What a small binder has to offer an acidic, greasy patch on glycine cleavage system H protein

The difficulty with this site is that it asks for two kinds of chemistry at once. The target's Val42, Phe43, Val65 and Val68 offer greasy surface that wants to be covered, while Asp40, Glu63, Glu87 and Asp88 sit among them carrying negative charge. A binder has to bury the first group without leaving the second unanswered. The target is glycine cleavage system H protein, which carries a lipoyl group between the enzymes of glycine breakdown. The structures here are computed, and every effect reported rests on a structure prediction model's own judgment of the interface, not on a measurement.

Target, glycine cleavage system H protein: MSKPNPQDRKYSRDHEWARDENDGTATIGITDYAQEMLTDIVFVELPPVGKKVAQGAPVAVVESVKSVSDVYSPVSGEVIAVNSQLEDDPALVNQDAFGDGWIVRMRLEKPAEFGALLDAAAYELLISEEKH
Starting binder, 94 residues: SEYEFNEDGQLFLSEEPDEDGFVGMMYLNLNERRMTVILEDENGKRYTKIIKLDEKYSKEVWDKLSEEEKEKIIDEFFEIFEKEAEELLKKIKQ

In silico complex, binder last:
């Protein structure tokens, strides 16, 4: 059973979340629904600090026992930190996708892009429709 | 060969539990020359070690191998896995 989608962040249609840290930065990960679909995650390819990405561009790669999937950045910006714990413990993404399983932190280039992202209620509607 | 990598270069194998209840799992991604060694205890807790493989273990090389050569390379993957799993298990039990 998927964990509740927190209301303190926004969601993409590709099952990523972005939490505005209110200091010009955002934290990014995949949703609990996404980790559930991927099953066991066995590797996370983290970007180099300093990488600049546009909204919707790949920023990381998640490898599960079933597939290799891109993580698309919900926002435009520059990578300023990565979750180095995932180098030795990729299962954190399965265990705590919304918390300790965060993947990258970005300096925002276009903060207004958050307005186009889904809130938790809209995202819950999206995933309920995919299940049917 | 009975060991087939998927289009993403992945192969995943799981062993039966050992006498202490640990399950060893070997994940390979030959496109990235990477092995993930996983030990799972009776409670479902996982311990991992990620290993970069030599260039001879690439998908490009694998695709050119004969069946006999593939069997030898698979044996080498199991040898690497067993060594690294033993080291990881010692760390867990300390």

The starting binder meets the target with one loop and four strands. Asp8 is in the loop, Gln10 and Phe12 are on strand 1, Tyr27 and Asn29 on strand 2, Arg34 and Thr36 on strand 3, and Arg46, Thr48 and Ile50 on strand 4. Each step below is compared with the reference, meaning the best design up to that point.

Step 1 was Arg34Val. In the starting binder, Arg34 lay against the target's Phe43 and formed a salt bridge with the target's Glu63. It was through Arg34Val alone that the binder was modified, and its predicted affinity for the target fell sharply, so Arg34 stayed. The model could not place the variant with confidence, so its new contacts are unknown. A likely reason is that valine is uncharged and cannot pair with Glu63.

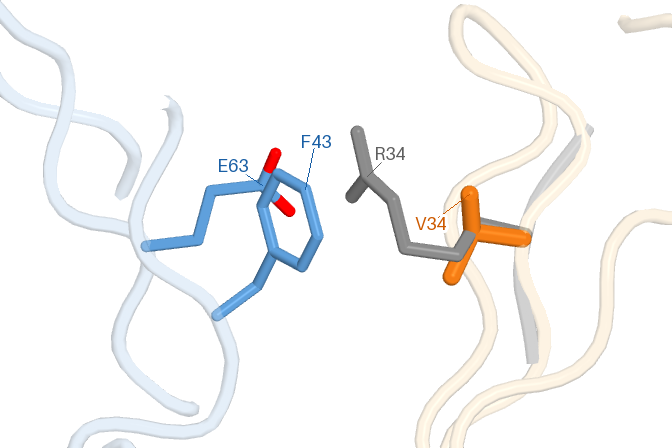
Arg34Val laid onto the earlier design's pose, with the old side chain in gray, the new one in orange and the target's Phe43 and Glu63 in blue. The close-ups each come from a single predicted structure, whose polar contacts are dashed; the text follows the consensus of the predictions, so the two can differ.

Step 2 combined three mutations: Asp8Phe, Arg46Asp and Ile50Leu. Asp8 had rested on the target's Val68, Arg46 had made a salt bridge with the target's Asp40, and Ile50 had covered Phe43. In silico, the trio should lower affinity for the target by a wide margin, and the reference was unchanged. Again there was no trustworthy placement to read. Arg46Asp would set a negative charge near Asp40, which may have hurt, but the three mutations cannot be separated here.

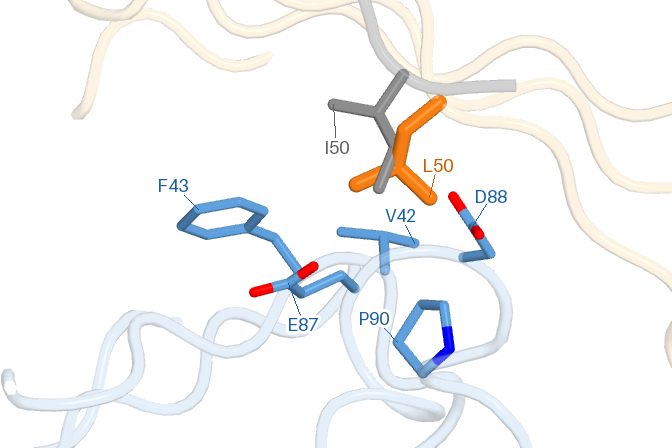
Ile50Leu beside the target's Val42, Phe43, Glu87, Asp88 and Pro90.

Step 3 returned to strand 4 with a single mutation, Arg46Tyr, at the residue that paired with and lay against the target's Asp40. Arg46Tyr — predicted call: worse. Arg46 was kept. The model gave no reliable position for the tyrosine. Tyrosine carries no positive charge to offset Asp40, which is probably what was missed.

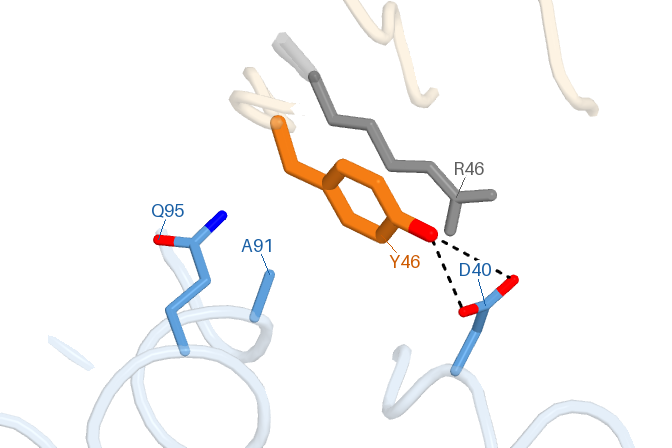
Arg46Tyr, shown with the target's Asp40, Ala91 and Gln95.

Step 4 was Tyr27Leu on strand 2. Tyr27 did two jobs in the reference, covering the target's Val42 and hydrogen bonding to Glu63. The likely effect of Tyr27Leu is that binding gets much weaker, so Tyr27 remained. The leucine's pose was too uncertain to interpret. Leucine is greasy enough for Val42, but it has no polar group to offer Glu63, and that may be the cost.

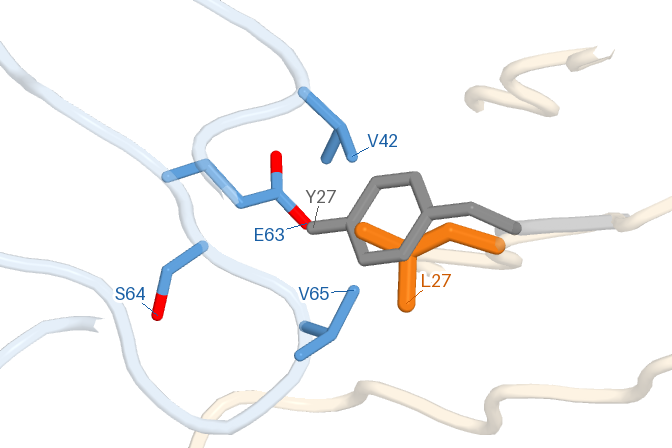
Tyr27Leu near the target's Val42, Glu63, Ser64 and Val65.

Step 5 was Ile50Val, a trim of one greasy side chain to a slightly smaller one, at the residue covering the target's Phe43. With Ile50Val as the only modification, the binder's predicted affinity held steady, and the reference kept Ile50. The valine still covered Phe43 and also touched Asp88 and Pro90, while the binder's backbone at this position hydrogen bonded with the backbone of Asp88. The neighboring Thr48 came to rest on Pro90. The two side chains are so alike in character that a near tie is unsurprising.

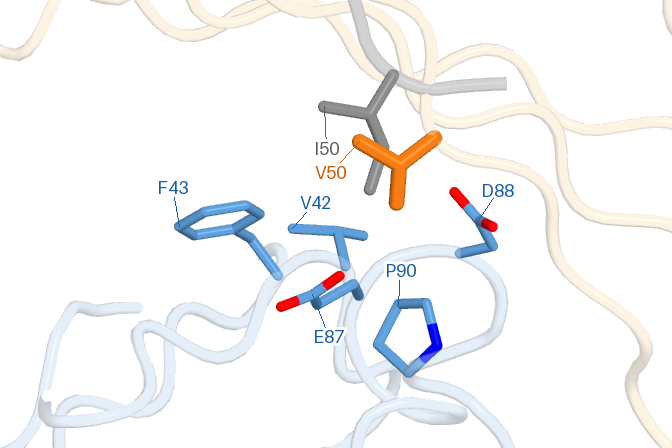
Ile50Val with the target's Val42, Phe43, Glu87, Asp88 and Pro90.

Step 6 went back to strand 2 with Tyr27Val, again replacing the residue that covered the target's Val42 and hydrogen bonded to Glu63. In silico, Tyr27Val should lower affinity for the target, though not as drastically as Tyr27Leu. Tyr27 stayed in place. With no dependable pose, the contacts cannot explain the difference between the two. What valine and leucine share is the lack of an aromatic ring and a hydroxyl, which fits both results.

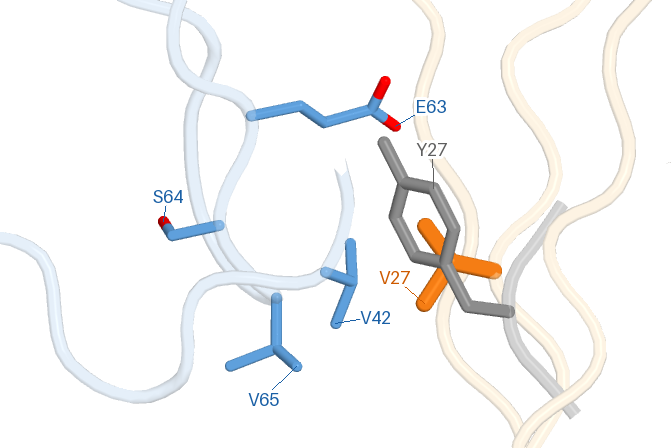
Tyr27Val beside the target's Val42, Glu63, Ser64 and Val65.

Step 7 was Thr36Val on strand 3. Thr36 had lain against the target's Val42, with its side chain hydrogen bonded to that residue's backbone. Thr36Val — predicted call: better. Valine was carried forward into a new reference. The side-chain hydrogen bond was gone and Val36 itself only grazed Val42, but the binder's Ile38, further along the strand, now covered that residue. Swapping a polar side chain for a greasy one probably suits this nonpolar spot.

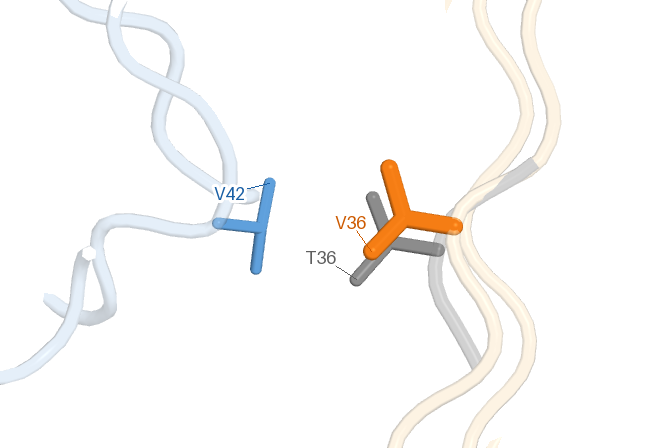
Thr36Val against the target's Val42.

Step 8 made three mutations on strand 4: Gly44Arg, Arg46Gln and Thr48Ser. Gly44 had no lasting contact with the target, Arg46 held its salt bridge with Asp40, and the side chain of Thr48 hydrogen bonded to the backbone of Asp88. The likely effect of the three together is that binding gets much weaker, and none was kept. Arg44 still found nothing on the target, Gln46 lightly touched Ala91 in place of the salt bridge, and Ser48 kept the hydrogen bond. The lost charge pair is a plausible contributor, but this step alone cannot assign blame.

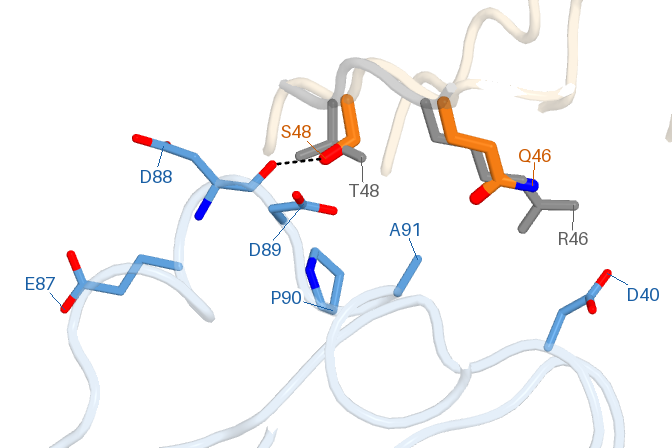
Thr48Ser and Arg46Gln among the target's Asp40, Glu87, Asp88, Asp89, Pro90 and Ala91.

Step 9 took Arg46Gln by itself, with the salt bridge to the target's Asp40 at stake. Arg46Gln was the sole modification to the binder, and its predicted affinity for the target fell. Arg46 was retained. Glutamine made only slight contact with Ala91. It is polar but neutral, so it probably cannot replace what a positive charge gives beside an aspartate.

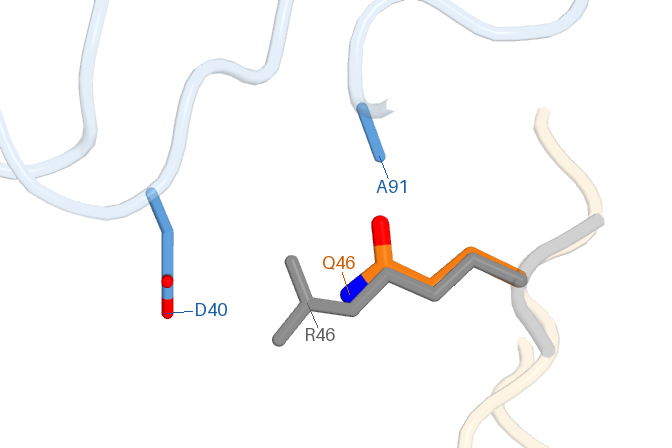
Arg46Gln with the target's Asp40 and Ala91.

Step 10 isolated Thr48Ser, which removes one methyl group from a side chain hydrogen bonded to the backbone of the target's Asp88. In silico, Thr48Ser should lower affinity for the target, and by a large amount. Threonine stayed. The serine made the same hydrogen bond, so the contacts do not account for the drop.

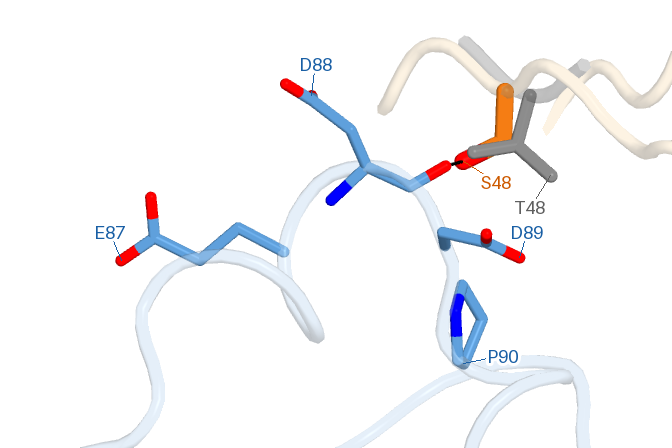
Thr48Ser near the target's Glu87, Asp88, Asp89 and Pro90.

Step 11 joined Gln10Asp, Tyr27Leu and Glu32Arg. The side chain of Gln10 hydrogen bonded to the backbones of the target's Ser64 and Ser67, and it also lay against Ser67 and Val68. Tyr27 served Val42 and Glu63 as before, and Glu32, in a loop, came only marginally within reach of Glu63. Gln10Asp, Tyr27Leu and Glu32Arg — predicted call: far worse. All three were dropped. No confident placement came back. Tyr27Leu had already been predicted to be very costly alone, so it may explain much of this, leaving the other two unjudged.

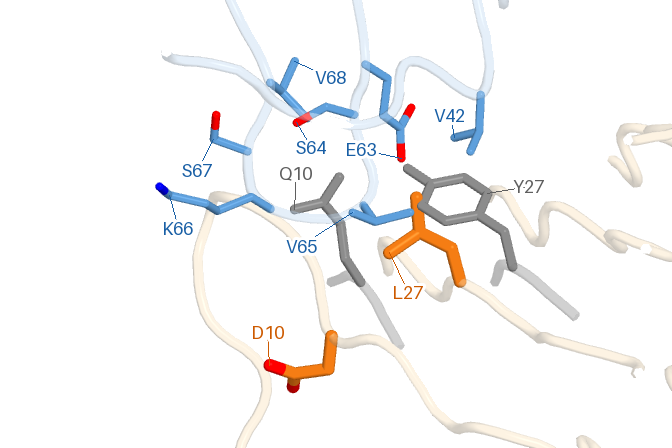
Gln10Asp and Tyr27Leu with the target's Val42, Glu63, Ser64, Val65, Lys66, Ser67 and Val68.

Step 12 was another trio: Phe12Leu, Arg34Gln and Ile50Arg. Phe12 covered the target's Val65, Arg34 lay on Phe43 and paired with Glu63, and Ile50 covered Phe43. The likely effect of the set is that binding gets much weaker, and the reference stood. The new side chains could not be located reliably. Arg34Gln gives up the charge that answers Glu63, a probable part of the loss, though the individual shares remain unknown.

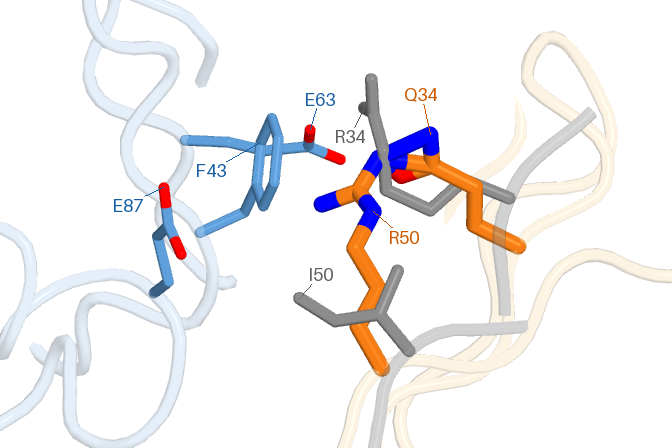
Arg34Gln and Ile50Arg beside the target's Phe43, Glu63 and Glu87.

Step 13 was Glu32Asn, in the loop between strands 2 and 3, where Glu32 had only faint contact with the target's Glu63. Only Glu32Asn modified the binder, and its predicted affinity for the target fell. Glu32 was kept. Asn32 did gain a hydrogen bond to Glu63, but the binder's Arg34 lost its salt bridge with that same residue. A neutral hydrogen bond was probably a poor exchange for a pair of opposite charges.

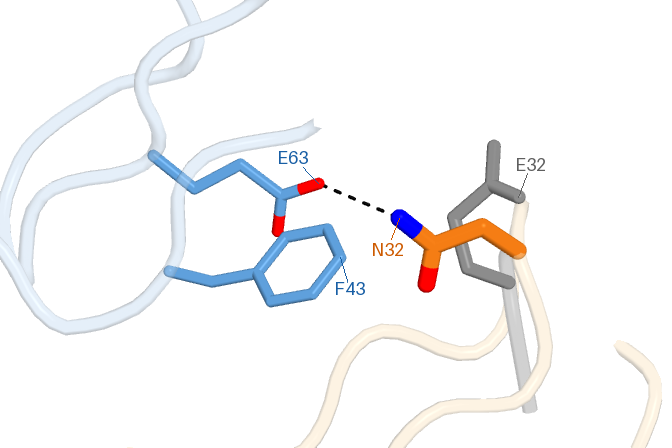
Glu32Asn with the target's Phe43 and Glu63.

Step 14 was Ile50Asn, placing a polar amide where a greasy side chain had covered the target's Phe43. In silico, Ile50Asn should raise affinity for the target. Asparagine joined Val36 in the new reference. It still lay against Phe43, and its side chain now hydrogen bonded to the backbone of Glu87, something isoleucine cannot do. That added bond is the likely gain, even though the binder's Glu32 now sat close to the target's Glu45, two like charges that should repel.

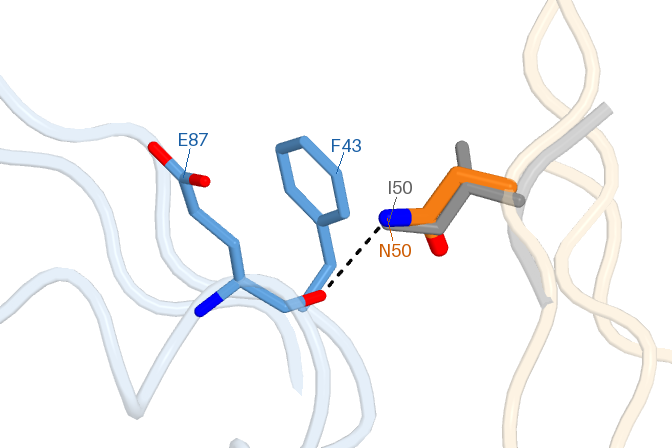
Ile50Asn beside the target's Phe43 and Glu87.

Step 15 retried Arg46Gln, now with Asn50 nearby, while Arg46 still held its salt bridge with the target's Asp40. Arg46Gln — predicted call: worse. Arg46 stayed once more. Glutamine again managed only a light touch on Ala91. The same result in a second background strengthens the inference that the positive charge matters here.

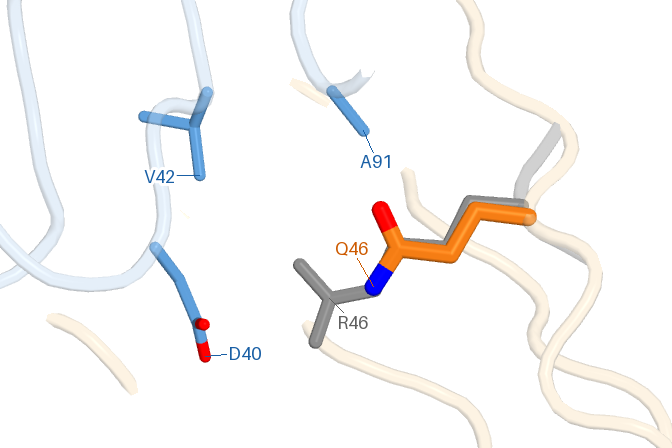
Arg46Gln with the target's Asp40, Val42 and Ala91.

Step 16 likewise retried Thr48Ser next to Asn50, with Thr48 still hydrogen bonded through its side chain to the backbone of the target's Asp88. The likely effect of Thr48Ser is that binding gets much weaker, and threonine was retained. Serine preserved that hydrogen bond, so once again the contacts offer no explanation.

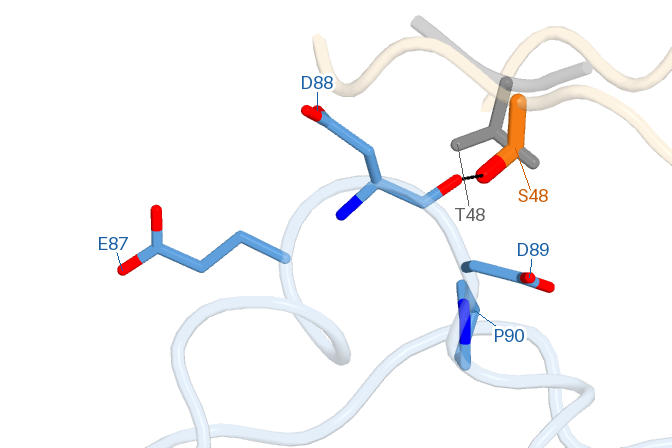
Thr48Ser near the target's Glu87, Asp88, Asp89 and Pro90.

Step 17 tested Gly44Arg alone, at a strand 4 position with no steady contact to the target. With Gly44Arg as the one modification, the binder's predicted affinity held steady, and glycine stayed in the reference. The arginine did not settle on the target either, which fits the lack of effect.

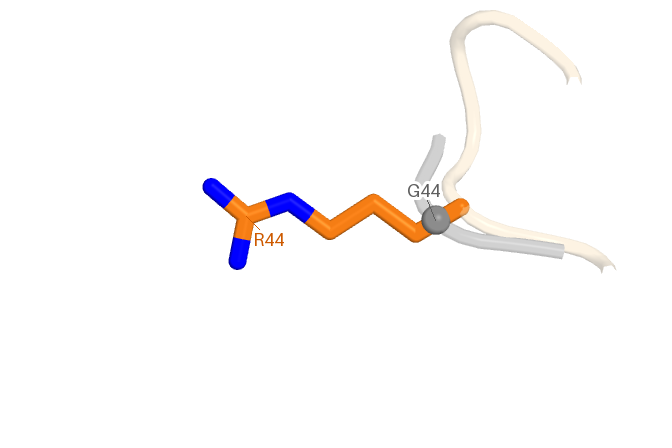
Gly44Arg, at a position with no target residue close enough to be drawn.

Step 18 was Tyr47Arg, also on strand 4 and also at a residue without steady target contact. In silico, Tyr47Arg should lower affinity for the target severely, so Tyr47 remained. Arg47 just reached Asp88. Meanwhile the binder's Asp8 lost both its hydrogen bond to the backbone of Val68 and its packing there, and the crowding of Glu32 against Glu45 disappeared. The loss of Asp8's contacts may be part of the cost, but why a change at position 47 disturbed them is not clear.

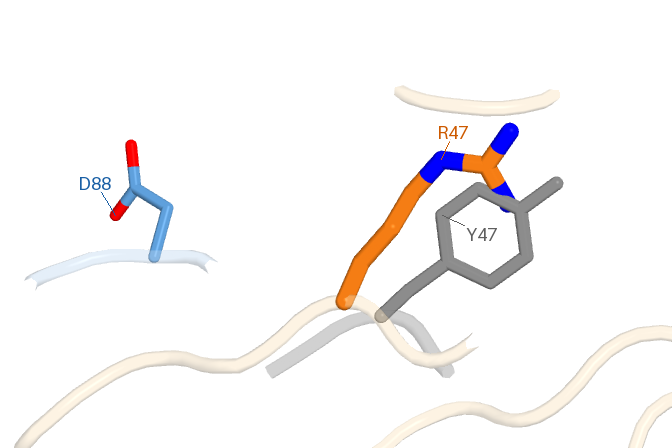
Tyr47Arg with the target's Asp88.

Step 19 combined Asp8Asn, Thr48Ser and Asn50Val. In the reference, Asp8 lay on the target's Val68 and its side chain hydrogen bonded to that residue's backbone, Thr48 did the same kind of bonding to the backbone of Asp88, and Asn50 covered Phe43 while bonding to the backbone of Glu87. Asp8Asn, Thr48Ser and Asn50Val — predicted call: better. All three were carried forward. Asn8 kept the Val68 packing but not the hydrogen bond, and Val50 kept Phe43 but gave up Glu87. Ser48 held its side-chain bond, added a backbone-to-backbone hydrogen bond with Asp88 and packed against it. The close approach of Glu32 to Glu45 was also relieved. The firmer hold on Asp88 may explain the gain, but only the combination was tested.

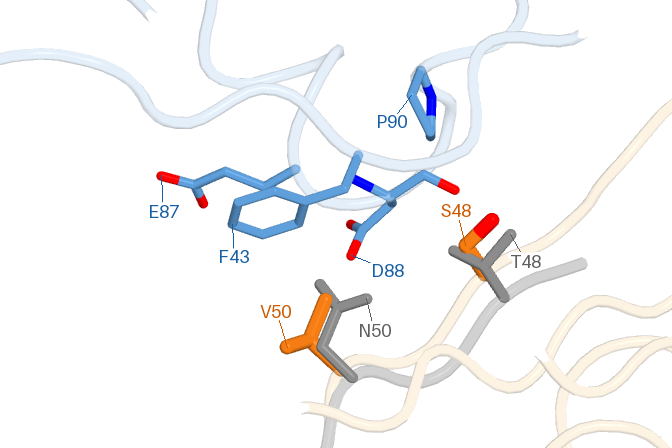
Thr48Ser and Asn50Val beside the target's Phe43, Glu87, Asp88 and Pro90.

That last reference is the overall best. It differs from the start by Asp8Asn, Thr36Val, Thr48Ser and Ile50Val, and it is predicted to bind far better than the starting binder.

Final binder: SEYEFNENGQLFLSEEPDEDGFVGMMYLNLNERRMVVILEDENGKRYSKVIKLDEKYSKEVWDKLSEEEKEKIIDEFFEIFEKEAEELLKKIKQ

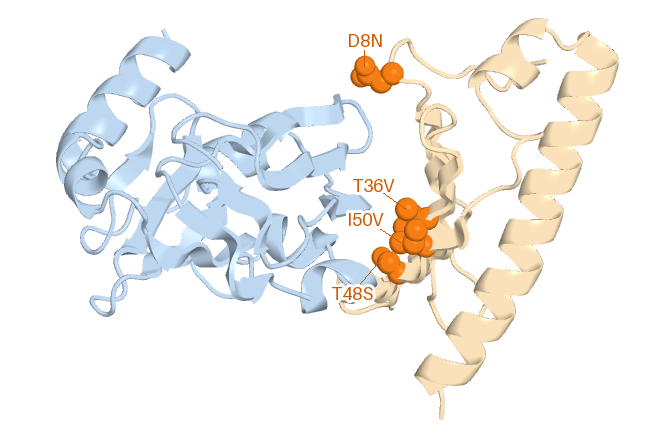
The whole final complex, with the target in pale blue, the binder in pale orange and the side chains that differ from the start as orange spheres.

What does this target want from a binder? Above all, the predictions favor positive charge opposite its acids. Arg46 should stay arginine to pair with the target's Asp40, since tyrosine and glutamine were each predicted to be worse alone. Arg34 should stay to pair with Glu63, as valine was predicted to be far worse. Near that pair, Glu32Asn is best avoided, because its new hydrogen bond came with the loss of Arg34's salt bridge.

Position 27 calls for an aromatic side chain that can also hydrogen bond. Tyrosine covers Val42 and reaches Glu63, and neither leucine nor valine was an adequate substitute in the predictions. At position 36, a greasy valine was favored over threonine, with Ile38 helping to cover Val42.

Position 50 is more flexible. It needs to cover Phe43, which isoleucine, valine and asparagine all did, and asparagine was favored over isoleucine when tested alone. Leucine and arginine appeared there only in losing groups, so neither has been judged fairly. Position 48 depends on its surroundings: serine was predicted to be far worse alone, twice, yet it belongs to the best design alongside Asn8 and Val50. Moving it without those partners looks risky. Asparagine at position 8 has support only from that same combination.

Gln10, Phe12 and Asn29 remain in the final interface, touching Ser64, Ser67 and Val68, then Val65, then Glu63. The first two were changed only within groups and Asn29 never was, so keeping them is prudent but not proven. Finally, a lack of target contact does not make a position free: Gly44 tolerated arginine, while Tyr47 did not.